The target is adenylate kinase from Nitrososphaerota: MYRVILIAVPGAGKSTILKRVSENVENLSIVNFGDVMFEEARKVGIRSRDDMRKLMDSESYIMLQEKAAEKIGGINGRVIVDTHAAVKTPKGYYPGLPPNVTQRIRPRAIIFLEFRPEDILARRLKDNVAGIRKREGETIEEIEEHQRVSIAYAIASSTYSSSYFVKLSFRYPEAYPFQHVDDAASKLIHYLSSLEEEHKAHSPETIR

The starting antibody Fv, its heavy chain (HC) and light chain (LC) each numbered sequentially, is: VH: QITLKESGPTLVKPTQTLTLTCTVSGFSVSDYGVHWIRQPPGKALEWLGVIDYLDRKDYNAAFMSRLTITKDNSKNQVVLTMNNMDPVDTATYYCARKRASKTGFAYWGQGTLVTVSS VL: DIQMTQSPSSLSASVGDRVTITCKASQDIFKFLAWYQQKPGKAPKLLIYDATKLQTGVPDRFSGSGYGTDFTFTISSLQPEDIATYFCQQSIGDYWTFGQGTKLEIK

Predicted complex (target, then binder):
């Protein structure tokens, strides 16, 4: 049993990787923090994600974050929380995992998926053409900085929650289409398995 | 084409041990978990447990003291063992596999009715 | 243990009618709900997953809605082949529970 937070910069391909993981891990709950937060927002009459975003840094926004975190922290079993550590805004980076959120989620680990900026850019361009989602037009250098800042925010959040910080890096060119999806899913599955094996080995119920 | 098929005895006496085998084709049990689910006549479905591709087992707490799920990767089979059978355990037993995104069982065996009576 | 309560327990409707079945969870299950059709002597057939998404090969007259604790299953125009028992299933956490079912009959 585990609850972990999974982070990558926008457009890195996290949703495709999570779909592959869910195909291979039984009793797994994958929860998007933003989706849960928006469902709480709808209960108080906020009608769109754009309207919710306008409340950023307000008391109302913080309360929505806390409600979402409390509900996610109540999920039993194997849980992956799909979220962001740092949100890029015109005013700078805003924290996605402040202490009040991580205290309520109580993750065992915060896992960052790292890719080459060139691969992230290429994936973002495919998303734009397919109409899946538009991303801000960042350069290679800006994508690299976004990753580095996100890692720094994730490390700070792991300190607040007394959780492991894990970086899984895929900074090599793909030898075939979707190789990074295969590799990331495989490493995630093995890491998550190790959390359960380590837990069982230290449990009073585990003999020998 | 993905298929699952349950096999084993259809009549069991009270206190005896039930052993059912799920034979699968179209996928490998080394790649996907297989679940056991039962349905007493005229009643709701009850999830019993799962064995995943790494041989990890999760059981419904109500059955966990008498339930064991094992598998044989080379035979592509999953085995349910349930001790101390009682007439209330009379049900149709299914093995099932999830679809590729966590919710819902997309693939079911045809089921086997197990009657527990003297 | 998360209990799933369906309403109604049985339903009689005419061909072409809109049919609605509800499912209530004893606690927040987010989007983690599935709907099944089961005909007598047959295994369940998955219709809807993640509360709202249609399984491949399922006619689009079937739909689902809801989030959290209150969920709705709808048949927009009832067909003769839709005679069955319908039930929901929560799939959050470390074990799953099923609703008791709704028998659907055609007048």
């Amino acid at each position: 049993m585990y609850r972990v937070i999974l982070i990558a910069v926008p457009g890195a391909g996290k949703s495709t990787i999570l779909k592959r993981v869910s195909e291979n891990v039984e009793n797994l709950s994958i929860v998007n923090f933003g989706d849960v937060m928006f469902e709480e927002a709808r209960k108080v009459g906020i009608r769109s994600r754009d309207d919710m975003r306008k409340l950023m840094d307000s008391e109302s926004y913080i309360m929505l974050q806390e409600k979402a975190a409390e509900k996610i922290g109540g999920i039993n079993g194997r849980v992956i929380v799909d979220t962001h550590a740092a949100v890029k805004t015109p005013k700078g980076y805003y924290p996605g995992l402040p202490p009040n959120v991580t205290q309520r989620i109580r993750p065992r680990a915060i896992i960052f998926l790292e890719f080459r900026p060139e691969d992230i850019l290429a994936r973002r361009l495919k998303d734009n053409v397919a109409g899946i989602r538009k991303r801000e037009g960042e350069t290679i250098e800006e994508i690299e900085e976004h990753q580095r800042v996100s890692i720094a925010y994730a490390i700070a959040s792991s300190t607040y929650s007394s959780s492991y910080f894990v970086k899984l890096s895929f900074r090599y060119p793909e030898a075939y289409p979707f190789q990074h999806v295969d590799d990331a899913a495989s490493k995630l599955i093995h890491y998550l398995s190790s959390l359960e094996e380590e837990h069982k080995a230290h449990s009073p119920e585990t003999i020998r | 084409q993905i298929t699952l098929k349950e096999s084993g005895p259809t009549l069991v006496k009270p206190t005896q041990t039930l052993t059912l085998t799920c034979t699968v084709s179209g996928f490998s049990v080394s790649d996907y978990g297989v679940h056991w689910i039962r349905q007493p006549p005229g009643k709701a479905l009850e999830w019993l447990g799962v064995i995943d591709y790494l041989d990890r087992k999760d059981y419904n707490a109500a059955f966990m003291s008498r339930l064991t799920i094992t598998k044989d990767n080379s035979k592509n089979q999953v085995v349910l063992t349930m001790n101390n059978m009682d007439p209330v355990d009379t049900a149709t037993y299914y093995c099932a596999r999830k679809r590729a995104s966590k919710t819902g069982f997309a693939y079911w065996g045809q089921g086997t009715l197990v009657t527990v009576s003297s | 243990d998360i209990q799933m309560t369906q309403s109604p327990s049985s339903l009689s409707a005419s061909v072409g009618d809109r049919v609605t079945i509800t499912c209530k969870a004893s606690q927040d299950i987010f989007k983690f709900l599935a709907w099944y059709q089961q005909k007598p002597g047959k295994a369940p057939k998955l219709l809807i997953y993640d509360a709202t998404k249609l399984q491949t090969g399922v006619p689009d007259r079937f739909s689902g809605s809801g989030y959290g604790t209150d969920f709705t299953f709808t048949i927009s125009s009832l067909q003769p082949e839709d005679i069955a028992t319908y039930f929901c299933q929560q799939s959050i956490g470390d074990y799953w529970t099923f609703g008791q079912g709704t028998k659907l009959e055609i007048k």

Every structure and binding effect here is a computational prediction, and none is measured.

We begin with HC K98R, for which the computed result is tighter binding. In CDR-H3, Lys98 rests against Glu26 on a target loop. Arginine keeps that contact, adds a salt bridge, and hydrogen-bonds to the backbone of target Ser22 and Val25. Its broad guanidinium group probably serves acid and backbone together. This candidate becomes the parent, the design we build on.

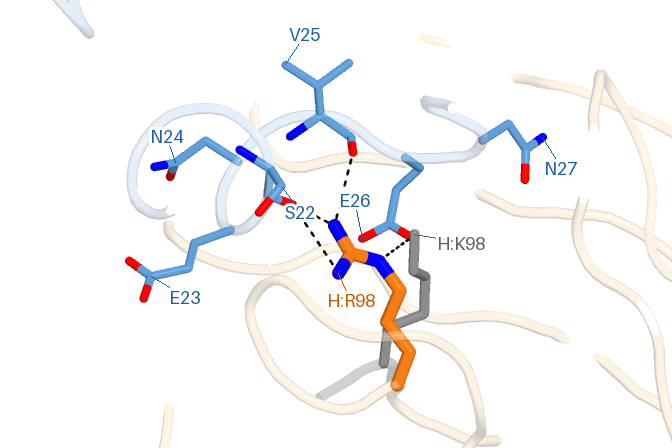
HC K98R beside target Ser22, Val25 and Glu26, with the old side chain gray, the new one orange and target residues blue. These views use one predicted model apiece and draw its polar contacts as dashes; some don't hold up in repeat predictions, and the text doesn't count them.

Once LC D94S is in the sequence, predicted affinity is higher. In CDR-L3, Asp94 lies against target Gly77, whereas Ser94 makes a backbone hydrogen bond with target Asn27. HC Asp58 and LC Trp96 lose their hydrogen bonds to that asparagine, so the gain is hard to assign; perhaps a small neutral residue fits these loops better. We keep the swap.

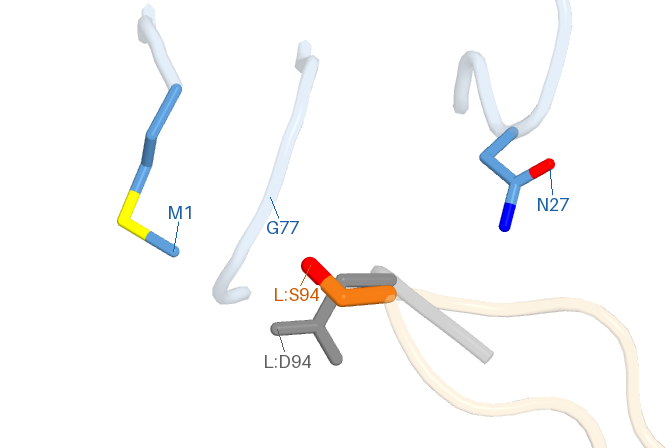
LC D94S with target Asn27 and Gly77.

The LC I92V candidate's modelled affinity probably stays level with the parent's. Either side chain at this CDR-L3 position sits against target Ile75, so the smaller valine apparently covers enough of that hydrophobic surface. The parent stands.

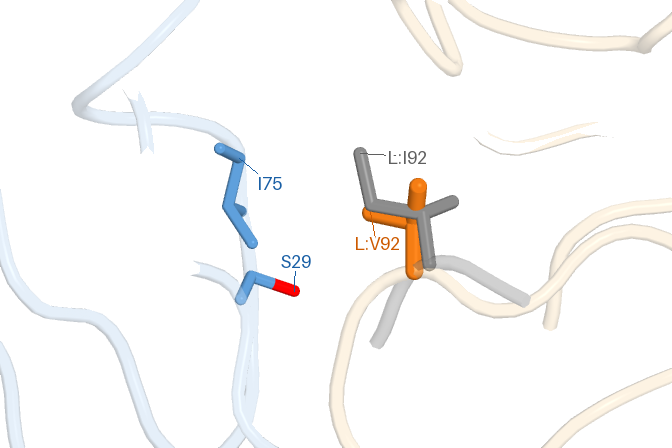
LC I92V with target Ser29 and Ile75.

Consider HC A100L, which tends to leave predicted binding alone. Ala100 in CDR-H3 just grazes target Glu23, and leucine makes fuller contact. A greasy group may simply gain little against a charged helix residue. Alanine stays.

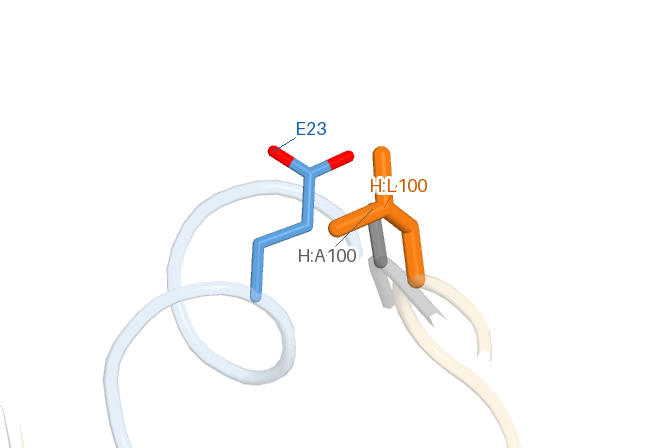
HC A100L with target Glu23.

For HC Y32H/G33D/L54Q, the computation gives far weaker binding. In the parent's CDR-H1, Tyr32 brushes target Glu23 and Gly33 makes a backbone hydrogen bond with target Glu26, while CDR-H2 Leu54 skims target Ile189 and Ser193. The candidate cannot be placed reliably, so its contacts are unknown. An aspartate could crowd and repel Glu26, but we cannot single out one swap. None is kept.

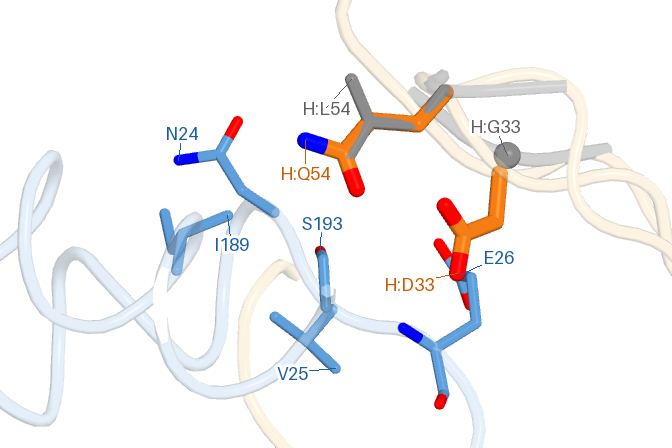
HC G33D and L54Q laid onto the parent's pose, with target Glu26, Ile189 and Ser193.

With HC L54D in place, expected affinity is much lower. Aspartate loses leucine's light touch on target Ile189 and only grazes Ser193. Nearby, HC Arg56 loses its hydrogen bond to Ser193, and the salt bridge with target Arg78 passes from HC Asp58 to HC Asp52, which now also lies near the like charge of target Glu26. Another acid seems to unsettle an already acidic CDR-H2, and leucine remains.

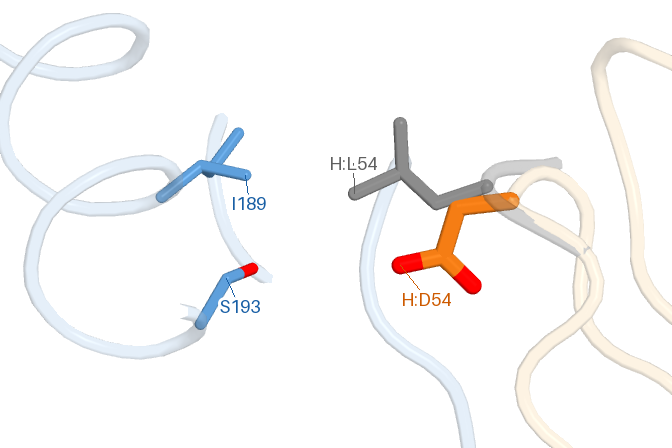
HC L54D with target Ile189 and Ser193.

The HC R98K candidate's predicted affinity probably sinks far below the parent's. Lysine still forms a salt bridge with target Glu26, but the hydrogen bonds to the target's Ser22 and Val25 backbone disappear, as does the bond between LC Ser94 and target Asn27. This reversal suggests that charge alone is not enough here. We retain arginine.

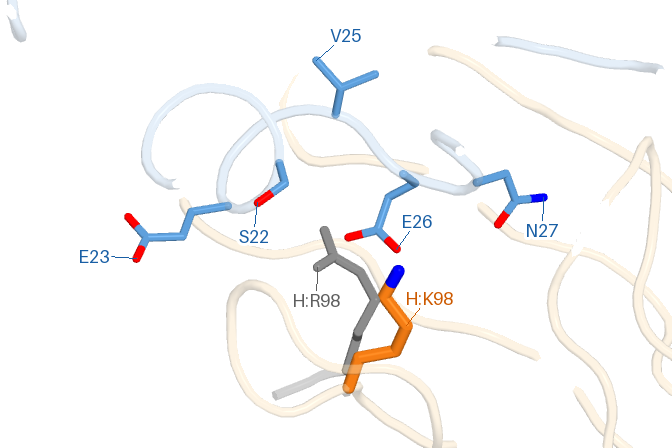
HC R98K with target Ser22, Val25 and Glu26.

Now take HC R56L with LC I29V/I92L, which tends to improve computed binding. In CDR-H2, Arg56 hydrogen-bonds to target Ser193 and pairs with Glu196, but sits near the target's positive Arg78. Leucine gives up those bonds and merely brushes Arg78 and Glu196, while HC Asp52 comes away from target Glu26. LC Leu92 meets target Ile75 as isoleucine does, and LC position 29 has no lasting contact either way. Relief of repulsion is plausible, though no swap is isolated. All three enter the parent.

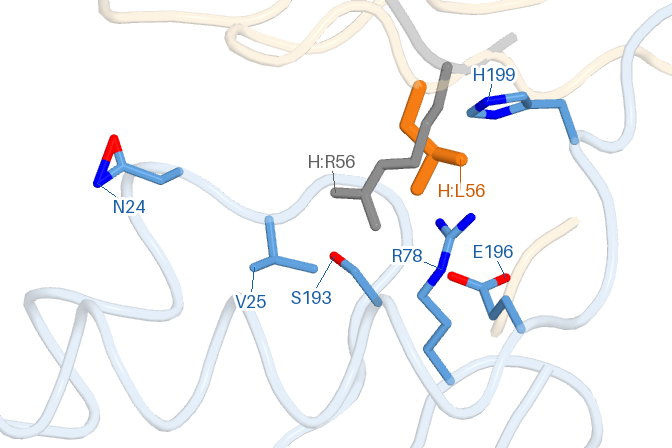
HC R56L with target Arg78, Ser193 and Glu196.

Computed for HC F105L with LC T52D/L92V, binding is far weaker. Neither HC position 105 in CDR-H3 nor LC position 52 in CDR-L2 holds a target contact before or after, and LC Val92 still meets target Ile75. Elsewhere, HC Arg98 loses its bond to target Val25 and HC Trp47 leaves target Asn27, although HC Asp52, Asp58 and Ser101 gain contacts. The loops may shift indirectly, but we cannot say which swap is responsible. The parent is unchanged.

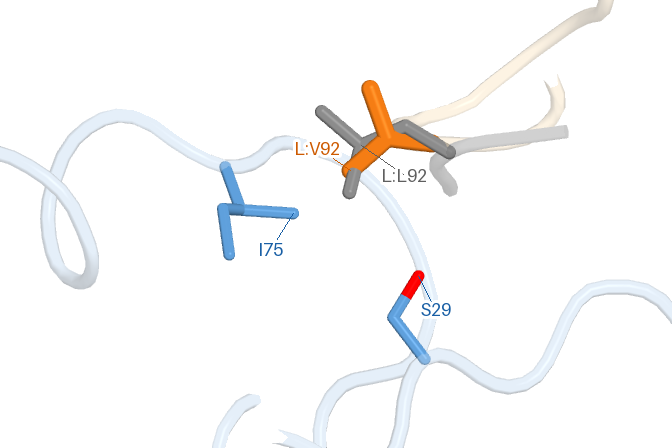
LC L92V with target Ser29 and Ile75.

Once LC D28A is introduced, modelled affinity is much lower. Asp28 in CDR-L1 lies against Lys71 on a target helix and forms a salt bridge with it. Alanine does neither, and renewed contact between HC Asp52 and target Glu26 does not compensate. The charge pair appears important, and aspartate stays.

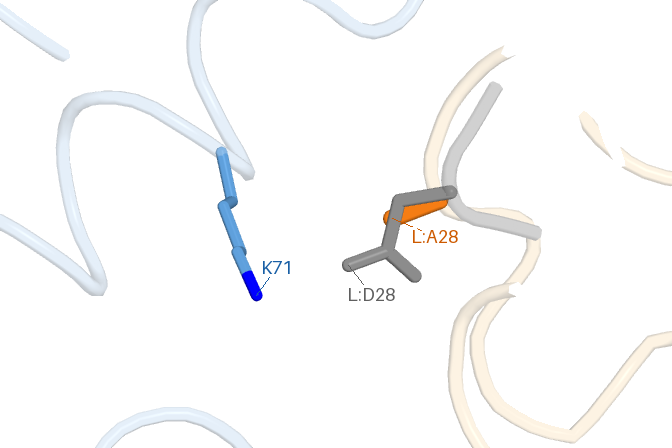
LC D28A with target Lys71.

The LC Y95Q candidate's expected affinity probably matches the parent's. Although this position is in CDR-L3, neither tyrosine nor glutamine steadily touches the target, which fits the lack of change. We leave the swap behind.

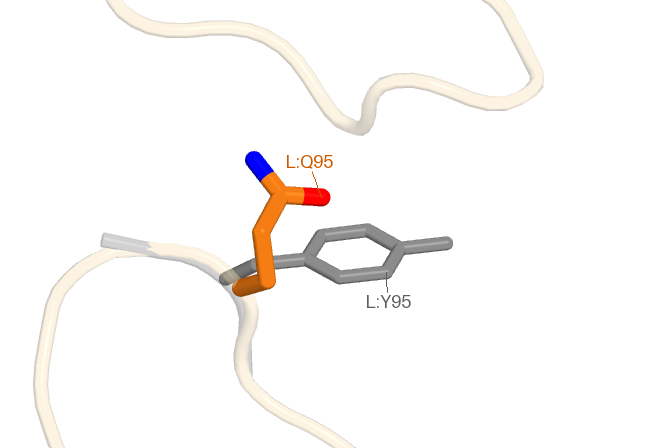
LC Y95Q, with no target residue close enough to draw.

Consider HC A106V, which tends to make no difference to predicted binding. This CDR-H3 position has no stable target contact with either residue, so the added bulk presumably finds nothing to grip. The parent carries on.

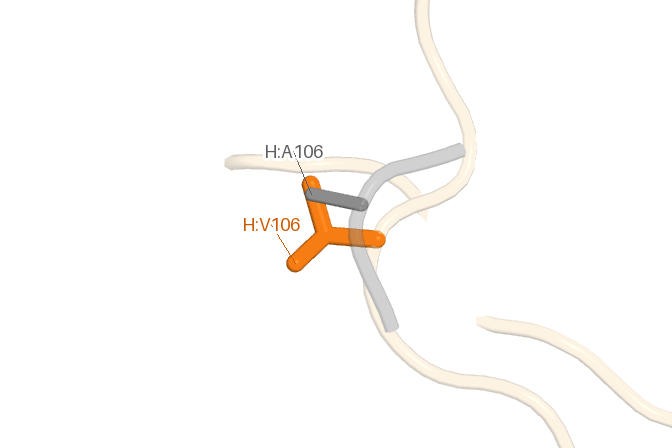
HC A106V, with no target residue within drawing range.

For LC D28E, the computed result is weaker binding. Glutamate keeps both the packing and the salt bridge with target Lys71, so the contacts do not explain the loss. Perhaps the longer, more flexible side chain costs more to hold in place. We keep aspartate.

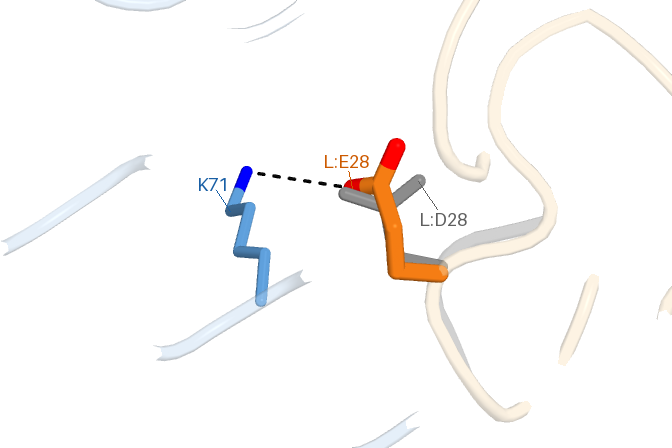
LC D28E with target Lys71.

With HC Y53S/D58H/A106L in the sequence, predicted affinity is about unchanged. In CDR-H2, Tyr53's packing against target Asn24 gives way to a serine hydrogen bond with that residue's backbone. HC His58 loses aspartate's salt bridge to target Arg78 and only skims Asn27. HC position 106 still has no steady contact, and HC Asp52 settles against target Glu26. Gains and losses may cancel, or each may be small. These swaps are not carried forward.

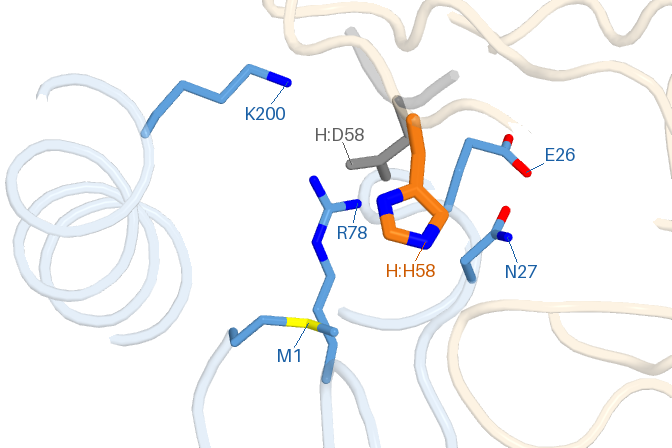
HC D58H with target Glu26, Asn27 and Arg78.

The HC R99D candidate's modelled affinity probably rises above the parent's. Neither residue at this CDR-H3 position touches the target steadily, so direct contacts offer no explanation. Reversing the charge beside HC Arg98 might alter the loop's shape or its longer-range electrostatics. This candidate becomes the parent.

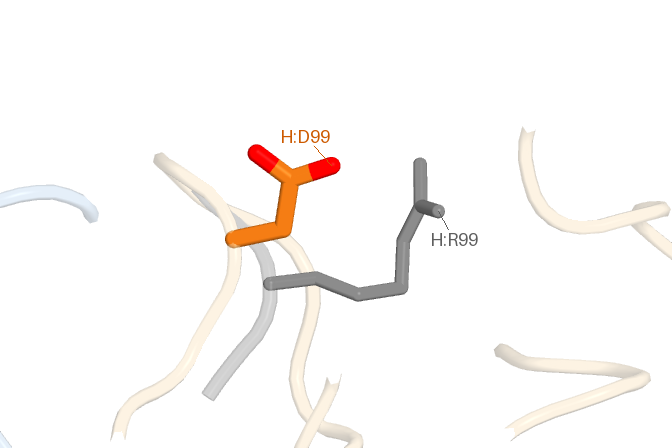
HC R99D, with no target residue near enough to show.

Take HC H35R/R98N with LC S94E, which tends to worsen predicted binding greatly. In the parent, CDR-H1 His35 hydrogen-bonds to target Glu26, HC Arg98 holds that glutamate and the nearby backbone, and LC Ser94 makes backbone hydrogen bonds with target Asn27 and Asn76. No trustworthy pose emerges for the candidate. Disturbing so much of this polar network probably accounts for the loss, though the swaps cannot be separated. We keep the parent.

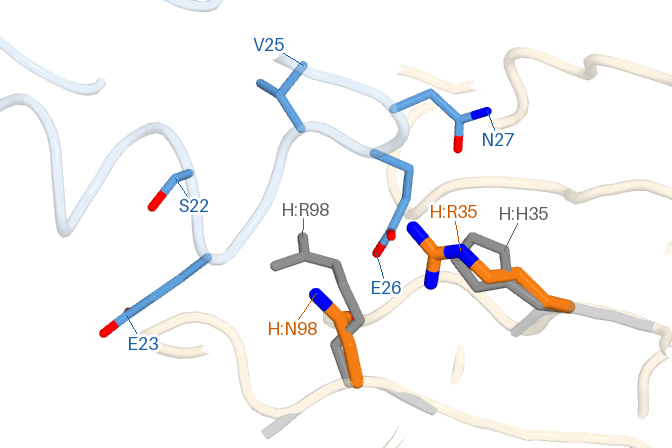
HC R98N and H35R laid onto the parent's pose, with target Ser22, Val25 and Glu26.

The best design overall, predicted to bind far more tightly than the start, carries HC R56L/K98R/R99D and LC I29V/I92L/D94S: VH: QITLKESGPTLVKPTQTLTLTCTVSGFSVSDYGVHWIRQPPGKALEWLGVIDYLDLKDYNAAFMSRLTITKDNSKNQVVLTMNNMDPVDTATYYCARRDASKTGFAYWGQGTLVTVSS VL: DIQMTQSPSSLSASVGDRVTITCKASQDVFKFLAWYQQKPGKAPKLLIYDATKLQTGVPDRFSGSGYGTDFTFTISSLQPEDIATYFCQQSLGSYWTFGQGTKLEIK

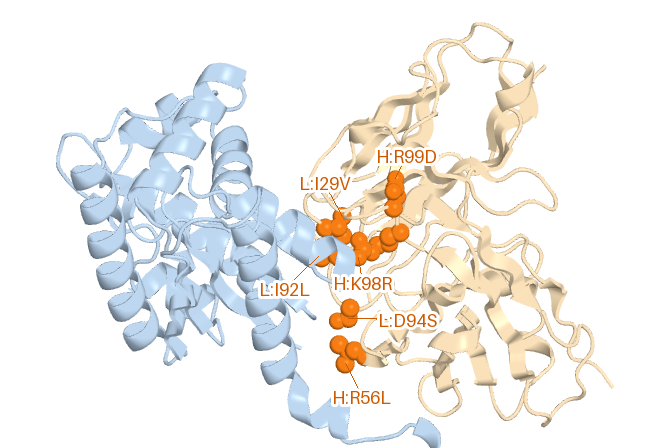
The whole final complex, with the target pale blue, the binder pale orange and side chains that differ from the start as orange spheres.

So what does this target want? The predictions favor a polar grip on its loop around Glu26 and Asn27. That means arginine at HC 98, reaching both acid and backbone, supported by HC His35, with serine preferred over aspartate at LC 94. At target Lys71, they favor a short acid, LC Asp28. Target Ile75 takes hydrophobic partners: LC Phe30, never varied here, and an aliphatic residue at LC 92. The predictions also favor HC Asp99, for unclear reasons, and HC Leu56 near target Arg78, though only as part of a combined swap.

They argue against lysine at HC 98, alanine or glutamate at LC 28, and aspartate at HC 54, and they warn against combined swaps that rebuild the residues around target Glu26. Extra hydrophobic bulk at HC 100 or 106 brings no expected gain.